A binder at this site had to reconcile two kinds of chemistry: hydrophobic side chains, which favor burial, lay beside acidic and basic ones, which are costly to bury without a partner. The target was an archaeal 4'-phosphopantetheinyl transferase domain-containing protein, and the binder was a 124-residue nanobody.

Target sequence: MVATRYSFINAKIFNYDTISIIMIEGIGVDIEEIQRFKTKKIEKFLNSVFTKREIAYCENKKDPSMSLAGKFCAKEAVIKASKKALSPREIEILNKKDGKVKVYISGSYKKNILCSISHTKRNAIAFVIISA

Starting nanobody: DVQLVESGGGLVHPGGSLRLSCAASGRTFSTLNMGWFRQAPGKDREFVAAISWSGGTTYYADSVQGRFTISRDNDKNSVYLQMNSLKPEDTAVYYCAAGYLKSGYRSPATYDYWGRGTQVTVSS

Modelled complex:
């Protein structure tokens, strides 16, 4: 009994001491002028690029154009980082309650796609890492 | 929808110049990235040049760098390709293209709208 308990405890400690190495499969960055999203009659552009959920989220923000530009940059950054051909609408950039950006591909959350968005008054930028 | 119409093609001697125009009609020209592609007989459509929606960034295929200049005029809903020092290898149908993405701007698949093309022939 005592030796068995030590064996289990040691195995658990050994597993927790294991160093994990994450392999980067791709990176992507994109920058875009927010003015692009302030033009009139942009419905065709928005519907070609964004999902209904993304549009609804952005339209409820103080600056819808800034939010749209950020999500667009994130989609472009994902496309640049990915080895697969992805359409913009296959990529969903959603915001969780804690403010974190989560990336979905074809409806599935991709924990291995990390994304950060930032902006100024004039520009939005997004950075993406895709890990193994 | 966006409609694109190319013009300015024709027959020219080697060393000559042509200016292609692409007129866009329909919605929001000023939100579109624009590109020129060409296709010679028996070959795949190849990238020639691209310009960002604002006109602030231009890209060129290596084979045309220094000889061709892409530009745009958002007031006239037009994009242009000035082609100088033309060579027989430049003979092709030239296509105007428009799209919302810049990732993969060298790929025809990136562009959502296409013109019907204009023939350019460089021959003695």
């Amino acid at each position: 009994m005592v030796a068995t308990r030590y064996s289990f405890i040691n195995a658990k400690i050994f597993n927790y001491d294991t160093i994990s190495i994450i392999m980067i499969e791709g990176i992507g960055v994109d920058i875009e002028e927010i003015q692009r999203f302030k033009t009139k009659k942009i419905e065709k552009f928005l519907n070609s690029v964004f999902t209904k959920r993304e549009i609804a989220y952005c339209e409820n923000k103080k600056d819808p154009s800034m939010s749209l530009a950020g999500k667009f940059c994130a989609k472009e950054a994902v496309i640049k980082a990915s080895k697969k051909a992805l359409s913009p609408r296959e990529i969903e950039i959603l915001n969780k309650k804690d403010g974190k950006v989560k990336v979905y591909i074809s409806g599935s959350y991709k924990k291995n796609i990390l994304c950060s968005i930032s902006h100024t008054k004039r520009n939005a930028i997004a950075f993406v890492i895709i890990s193994a | 929808d966006v409609q694109l119409v190319e013009s300015g093609g024709g027959l020219v001697h080697p060393g000559g110049s042509l200016r292609l125009s692409c007129a866009a009609s329909g919605r929001t020209f000023s939100t579109l990235n624009m590109g020129w592609f060409r296709q010679a007989p028996g070959k795949d459509r190849e990238f020639v040049a691209a310009i960002s929606w604002s006109g602030g960034t231009t890209y060129y295929a290596d084979s045309v760098q220094g000889r061709f200049t892409i530009s745009r005029d958002n007031d006239k809903n037009s994009v242009y390709l000035q082609m100088n020092s033309l060579k027989p290898e430049d003979t092709a149908v030239y296509y105007c293209a428009a799209g919302y993405l810049k990732s993969g701007y060298r790929s025809p698949a990136t562009y959502d709208y296409w013109g019907r093309g204009t023939q350019v022939t460089v021959s003695s």

No experiments stand behind these structures or binding outcomes; all are computed predictions. Numbering is sequential along each chain and follows no antibody scheme.

## Round 1: Trp53Asp, Ala109Val, Asp112Asn

The variant combining Trp53Asp, Ala109Val and Asp112Asn was predicted to be strongly affinity-enhancing, and became the parent sequence. In CDR2, Trp53 had hydrogen-bonded to target Glu32 and rested against Glu33, Gln35 and Arg36, whereas Asp53 found no steady partner in this model. In CDR3, Val109 reached target Ala85 and Leu86, which alanine had not, while Asn112 only grazed target Ser48.

Elsewhere, binder Leu101 gained contact with target Val49, and binder Lys102 and Ser103 added a salt bridge and packing, respectively, with target Glu76. Binder Thr31 lost its hold on target Arg36 and Phe45, and Lys102 its hydrogen bond to the target's Ile31 backbone. CDR3 may have seated better, but no single mutation could be credited.

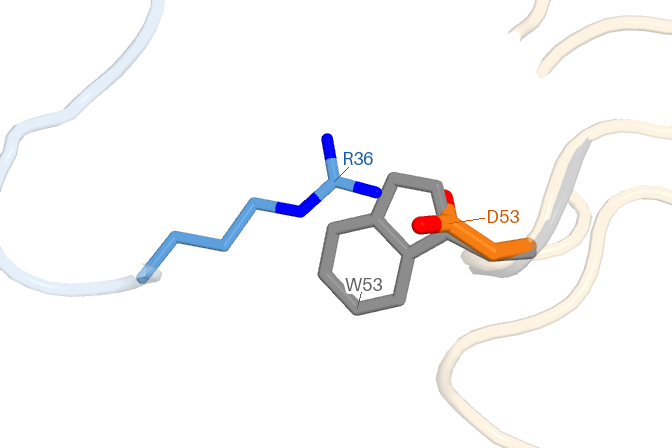
Trp53Asp near target Arg36, with the old binder laid onto the new pose; close-ups show the old side chain in gray, the new one in orange and target residues in blue. These views use one predicted model apiece and draw its polar contacts as dashes; only those that persist from model to model count as bonds in the text.

## Round 2: Ser107Val

Swapped into the parent sequence, Ser107Val sharply impaired predicted binding. This CDR3 serine had only brushed target Ala85, and valine packed against it. The added contact did not explain the loss, though the loop may have needed a small or polar residue here.

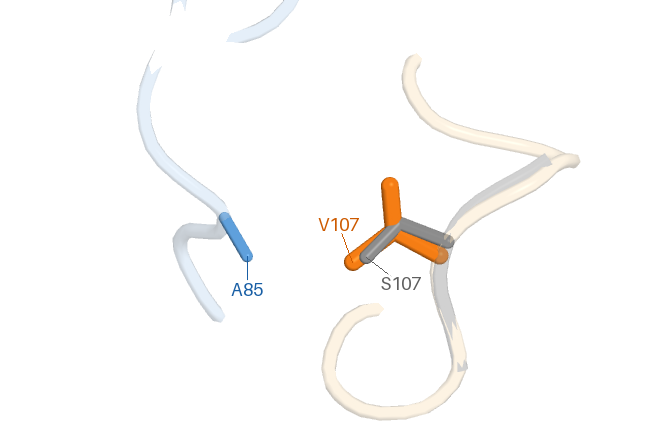
Ser107Val beside target Ala85.

## Round 3: Ser103Asp

In the calculations, Ser103Asp appeared to compromise binding severely. Ser103, in CDR3, had hydrogen-bonded to both the backbone and side chain of target Glu76 and nestled against Ile79 and Lys80. The variant could not be placed with confidence, plausibly because a carboxylate would repel Glu76 where a hydroxyl could donate a hydrogen bond.

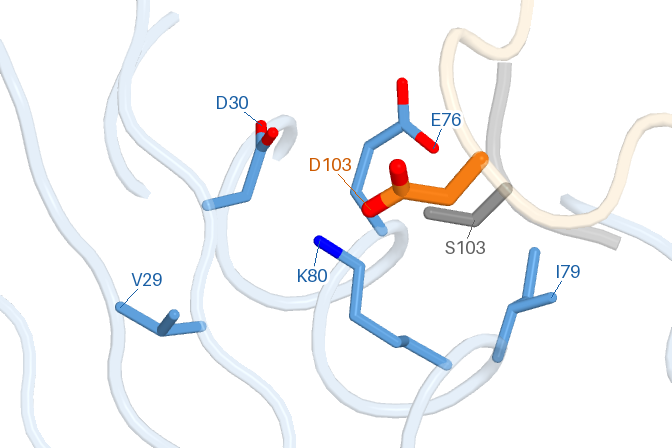
Ser103Asp laid onto the parent's pose, near target Asp30, Glu76, Ile79 and Lys80.

## Round 4: Leu101Thr

Variant Leu101Thr was computed to be affinity-lowering. The CDR3 leucine had occupied a target pocket lined by Val49, Phe72, Lys75, Glu76 and Pro88. Threonine lost Val49 and Lys75, suggesting that a shorter, more polar side chain left the pocket underfilled.

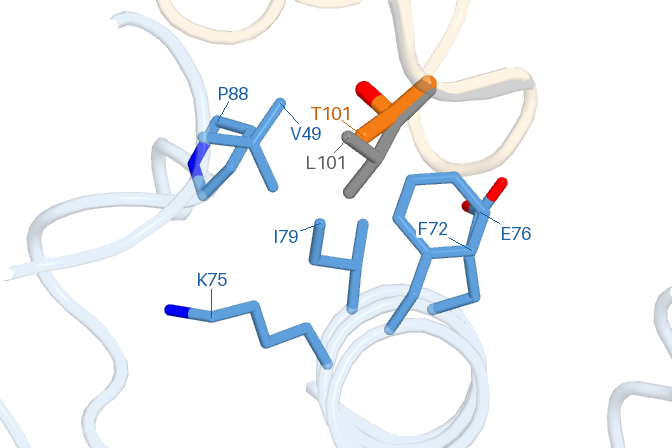
Leu101Thr among target Val49, Phe72, Lys75, Glu76 and Pro88.

## Round 5: Tyr100His

Placed in the parent sequence, Tyr100His left predicted binding about the same and was not kept. This CDR3 tyrosine had lain against target Phe45, Ser48 and Val49, with its backbone hydrogen-bonded to Arg36. Histidine retained those partners but engaged Ser48 through a hydrogen bond, so another flat ring seemed an adequate substitute.

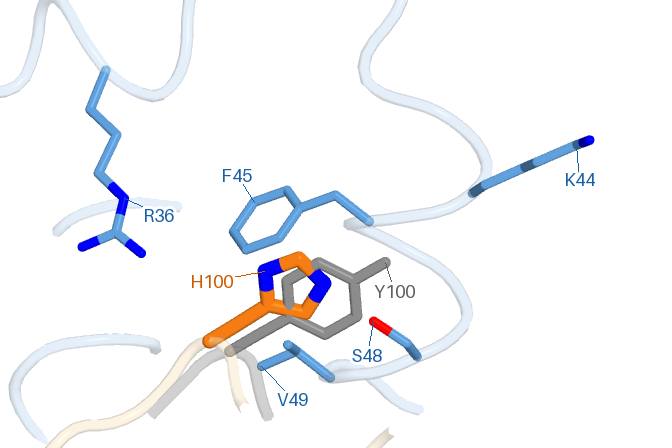
Tyr100His with target Arg36, Phe45, Ser48 and Val49.

## Round 6: Asn112Tyr

As modelled, Asn112Tyr appeared to weaken binding greatly. Tyrosine turned a glancing contact with target Ser48 into packing, a change that offered no explanation for the decline.

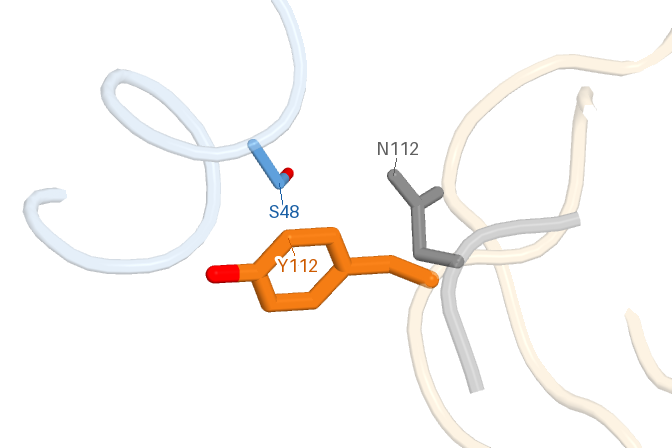
Asn112Tyr beside target Ser48.

## Round 7: Ser107Trp

Variant Ser107Trp was predicted to be strongly affinity-lowering. Serine had made only light contact with target Ala85, yet with tryptophan no reliable binding mode emerged. Together with the valine result, this suggested little tolerance for hydrophobic bulk here.

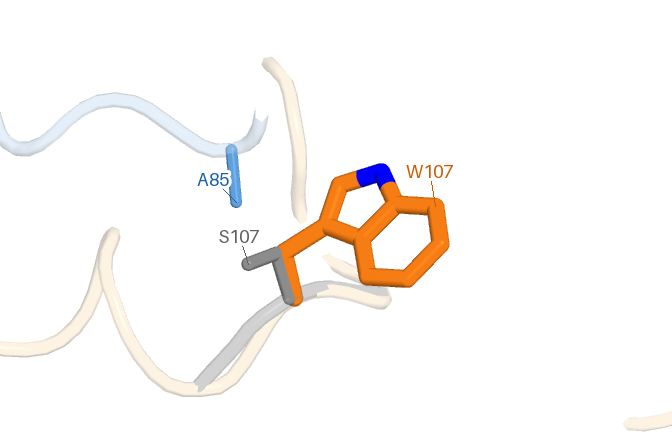
Ser107Trp laid onto the parent's pose, beside target Ala85.

## Round 8: Tyr100Lys

Introduced into the parent sequence, Tyr100Lys severely impaired modelled binding. The complex became uncertain, leaving no new contacts to interpret. A flexible, charged chain was probably a poor replacement for a ring against target Phe45 and Val49, particularly with target Lys44 nearby.

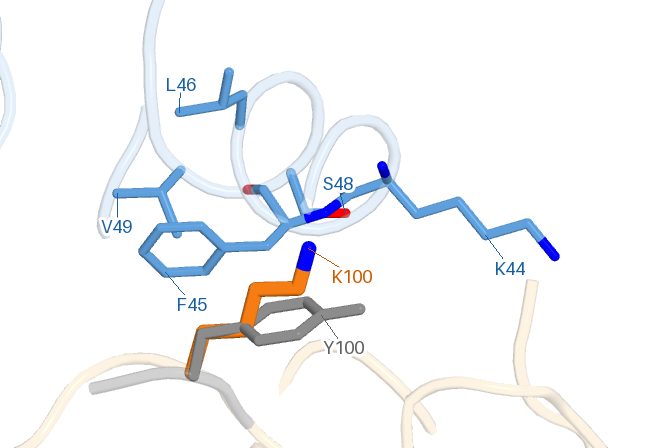
Tyr100Lys laid onto the parent's pose, near target Lys44, Phe45, Ser48 and Val49.

## Round 9: Tyr100Phe, Val109Ile, Tyr113His

Per the predictions, Tyr100Phe, Val109Ile and Tyr113His together appeared to compromise binding badly. Phe100 kept tyrosine's packing but lost the backbone hydrogen bond to target Arg36. Ile109 added target Ser87 to its contacts, and His113, at the end of CDR3, skimmed target Ser48 as tyrosine had. These modest changes neither explained so large a drop nor singled out one mutation.

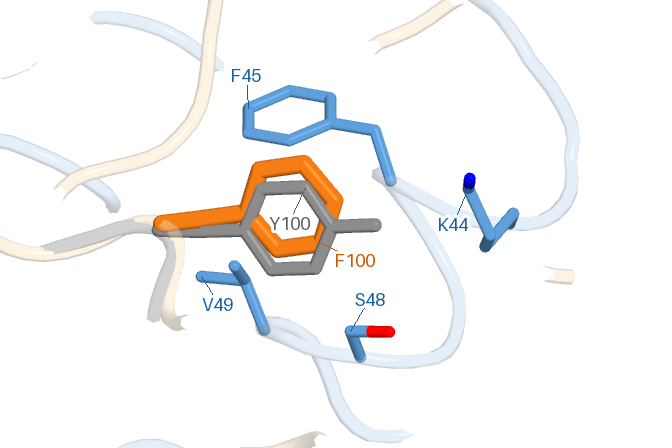
Tyr100Phe with target Lys44, Phe45, Ser48 and Val49.

## Round 10: Lys102Leu

Variant Lys102Leu was modelled as affinity-lowering. The CDR3 lysine had formed salt bridges with target Asp30, Glu32 and Glu76. Leucine kept only the backbone hydrogen bond to Glu76, presumably leaving this acidic cluster without a compensating charge from the binder.

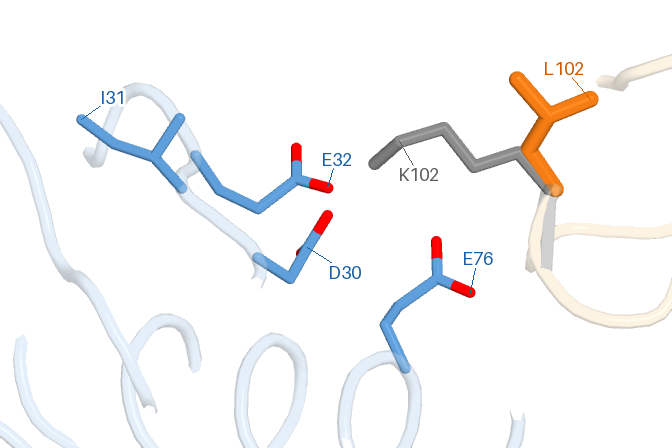
Lys102Leu with target Asp30, Ile31, Glu32 and Glu76.

## Round 11: Gly104Leu

Swapped into the parent sequence, Gly104Leu greatly reduced predicted binding. This CDR3 glycine had scarcely touched target Ile79, and the variant had no dependable placement. Leucine may have crowded the interface or disfavored a backbone shape accessible to glycine.

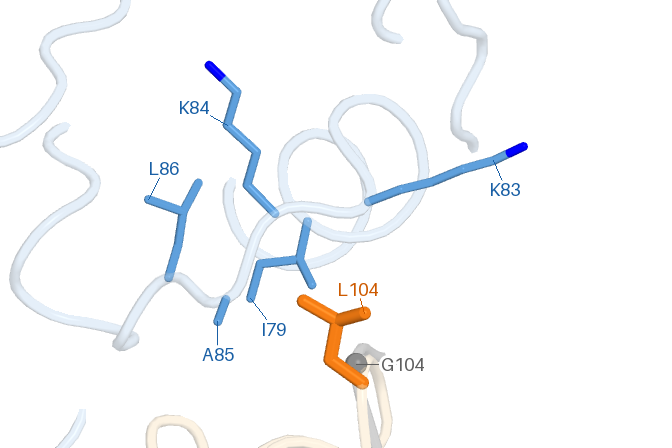
Gly104Leu near target Ile79, Lys83, Lys84, Ala85 and Leu86.

## Round 12: Leu101Glu

In the calculations, Leu101Glu appeared to undermine binding severely. No convincing complex was obtained. Glutamate would have carried a negative charge into the largely hydrophobic pocket that held leucine, next to target Glu76, probably incurring both desolvation and repulsion.

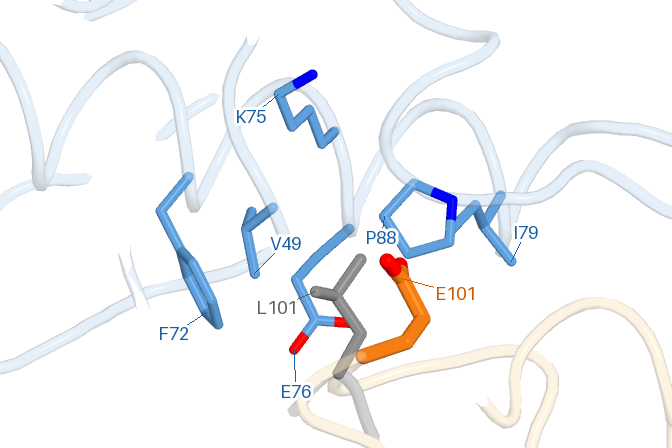
Leu101Glu laid onto the parent's pose, among target Val49, Phe72, Glu76 and Pro88.

## Round 13: Leu101Phe, Lys102Gly, Val109Ile

The variant carrying Leu101Phe, Lys102Gly and Val109Ile was computed to be strongly affinity-lowering. Its position on the target was too uncertain to assign contacts. Glycine could not supply lysine's salt bridges and may have loosened the loop, but this round did not separate the mutations' effects.

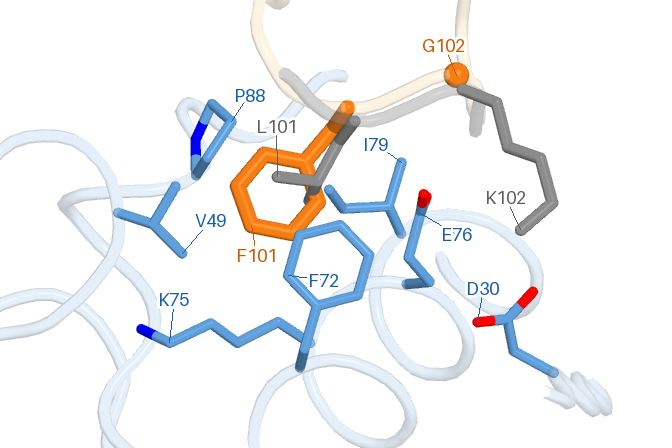
Leu101Phe and Lys102Gly with target Asp30, Val49, Phe72, Glu76 and Pro88.

## Round 14: Ser103Thr

Placed in the parent sequence, Ser103Thr impaired predicted binding. Threonine preserved the hydrogen bonds to target Glu76 but lost contact with Ile79 and Lys80. Binder Lys102 also exchanged its salt bridge to Glu76 for simple packing, suggesting that even an extra methyl group disturbed a close fit.

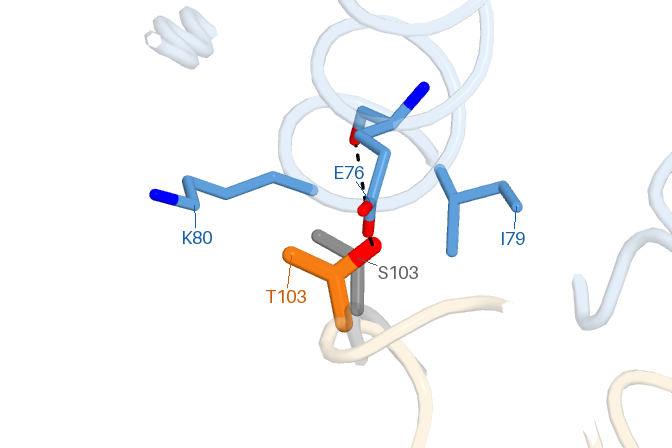
Ser103Thr with target Glu76, Ile79 and Lys80.

## Round 15: Ser103Glu

As modelled, Ser103Glu appeared to compromise binding heavily. Glutamate kept serine's packing and gained a salt bridge to target Lys80, but it approached the like-charged target Asp30 and hydrogen-bonded to Glu76 only through its own backbone. Repulsion and lost hydrogen bonds likely outweighed the new ion pair.

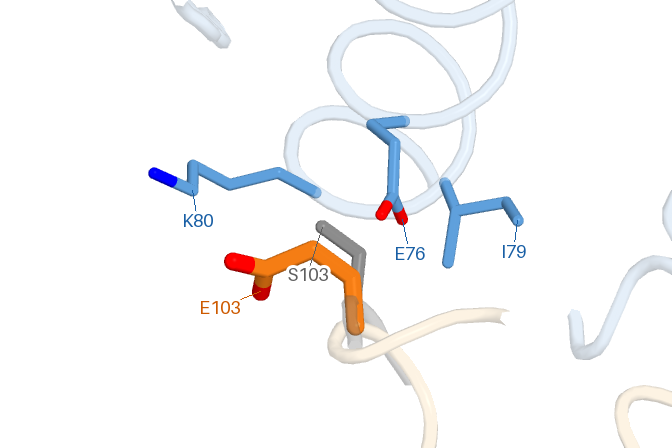
Ser103Glu with target Glu76, Ile79 and Lys80.

## Round 16: Leu101Phe

Variant Leu101Phe was predicted to be affinity-enhancing, and became the new parent sequence. Phenylalanine retained all of leucine's pocket contacts and also reached target Ile79. The larger hydrophobic side chain seemed to fill the pocket more completely, consistent with the losses for threonine and glutamate. In round 13, the accompanying mutations had evidently masked this benefit.

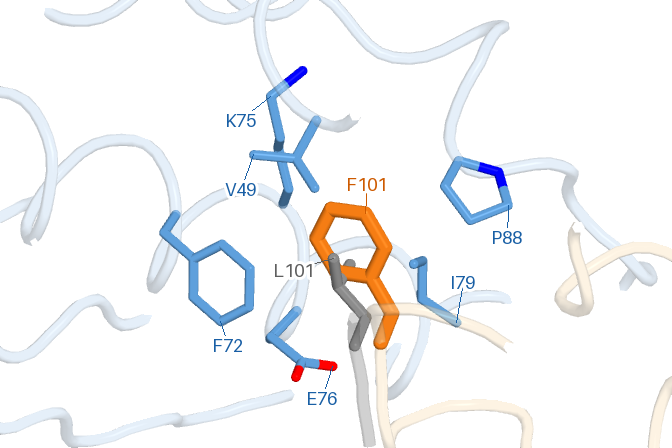
Leu101Phe among target Val49, Phe72, Lys75, Glu76, Ile79 and Pro88.

## Round 17: Thr31Tyr, Tyr100Ser, Gly104Arg

Introduced together into the new parent sequence, Thr31Tyr, Tyr100Ser and Gly104Arg sharply impaired computed binding. In CDR1, Tyr31 traded a faint contact with target Arg36 for packing against Ile42 and Phase45, and binder Thr28 also reached Phe45. Arg104 leaned on target Ile79 and hydrogen-bonded to the backbones of Ile79 and Ser82.

However, Ser100 lost target Ser48 and Val49, binder Ser103 stopped packing against target Glu76, and binder Val109 lost target Leu86 and Ser87. The new contacts seemed to come at the expense of established ones, although no mutation could be blamed alone.

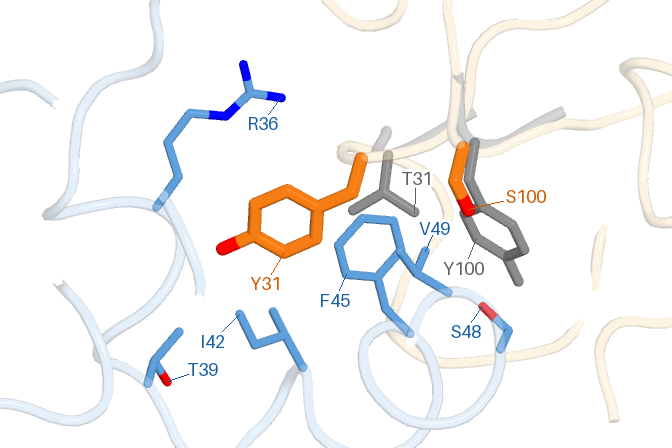
Tyr100Ser and Thr31Tyr with target Arg36, Ile42, Phe45, Ser48 and Val49.

## Round 18: Thr31Met, Lys102Asn, Thr110Glu

Per the predictions, Thr31Met, Lys102Asn and Thr110Glu together appeared to weaken binding greatly. Thr31 had only grazed target Arg36, and Thr110, in CDR3, had brushed target Ile79, Leu86 and Pro88. The variant gave no trustworthy complex. Removing lysine's salt bridges and placing an acid near hydrophobic residues were both plausible causes, but could not be told apart.

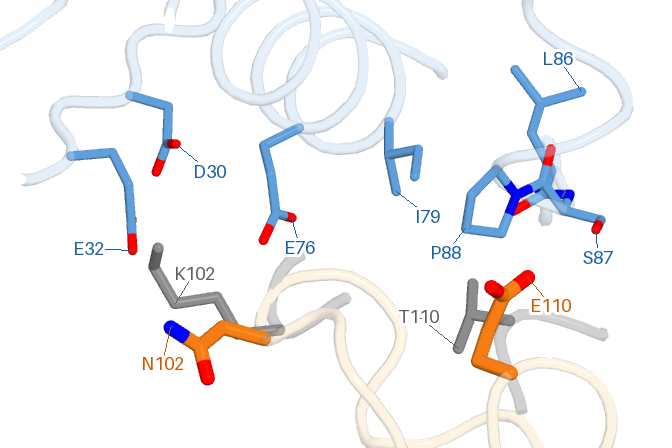
Lys102Asn and Thr110Glu with target Asp30, Glu32, Glu76, Ile79, Leu86 and Pro88.

## The resulting design and the target's preferences

The best design came from round 16 and carried Trp53Asp, Leu101Phe, Ala109Val and Asp112Asn. It was predicted to bind far better than the starting nanobody, with moderate confidence in the interface.

Final nanobody: DVQLVESGGGLVHPGGSLRLSCAASGRTFSTLNMGWFRQAPGKDREFVAAISDSGGTTYYADSVQGRFTISRDNDKNSVYLQMNSLKPEDTAVYYCAAGYFKSGYRSPVTYNYWGRGTQVTVSS

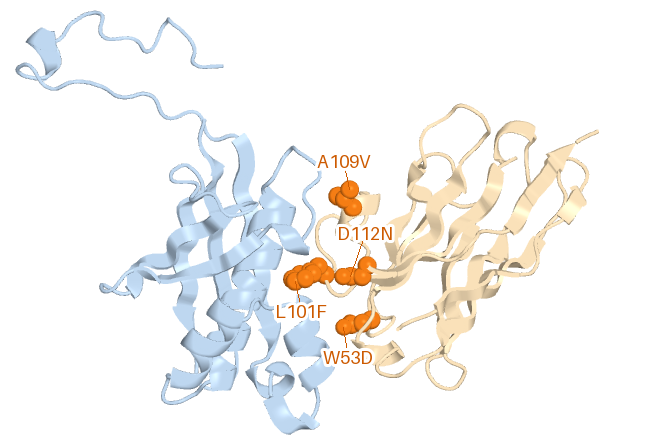
The whole final complex, with the target in pale blue, the binder in pale orange and side chains that differ from the start as orange spheres.

The predictions favored an interface carried by binder positions 100 to 103 in CDR3. At 100, they favored a ring, tyrosine or histidine, against target Phe45, Ser48 and Val49. At 101, they preferred a large hydrophobic residue in the pocket around target Phe72, with phenylalanine the best tried. Position 102 was best served by lysine, facing target Asp30, Glu32 and Glu76, and 103 by serine, small and able to hydrogen-bond to Glu76. In support, binder Val109 covered target Ala85 to Ser87, and binder Asp53 formed a salt bridge with target Arg36 in the final model, though neither mutation was tested alone.

The predictions argued against acids at binder positions 101 and 103, lysine at 100, loss of the positive charge at 102, and added bulk at 104, 107 or 112, even where it created new contact with the target.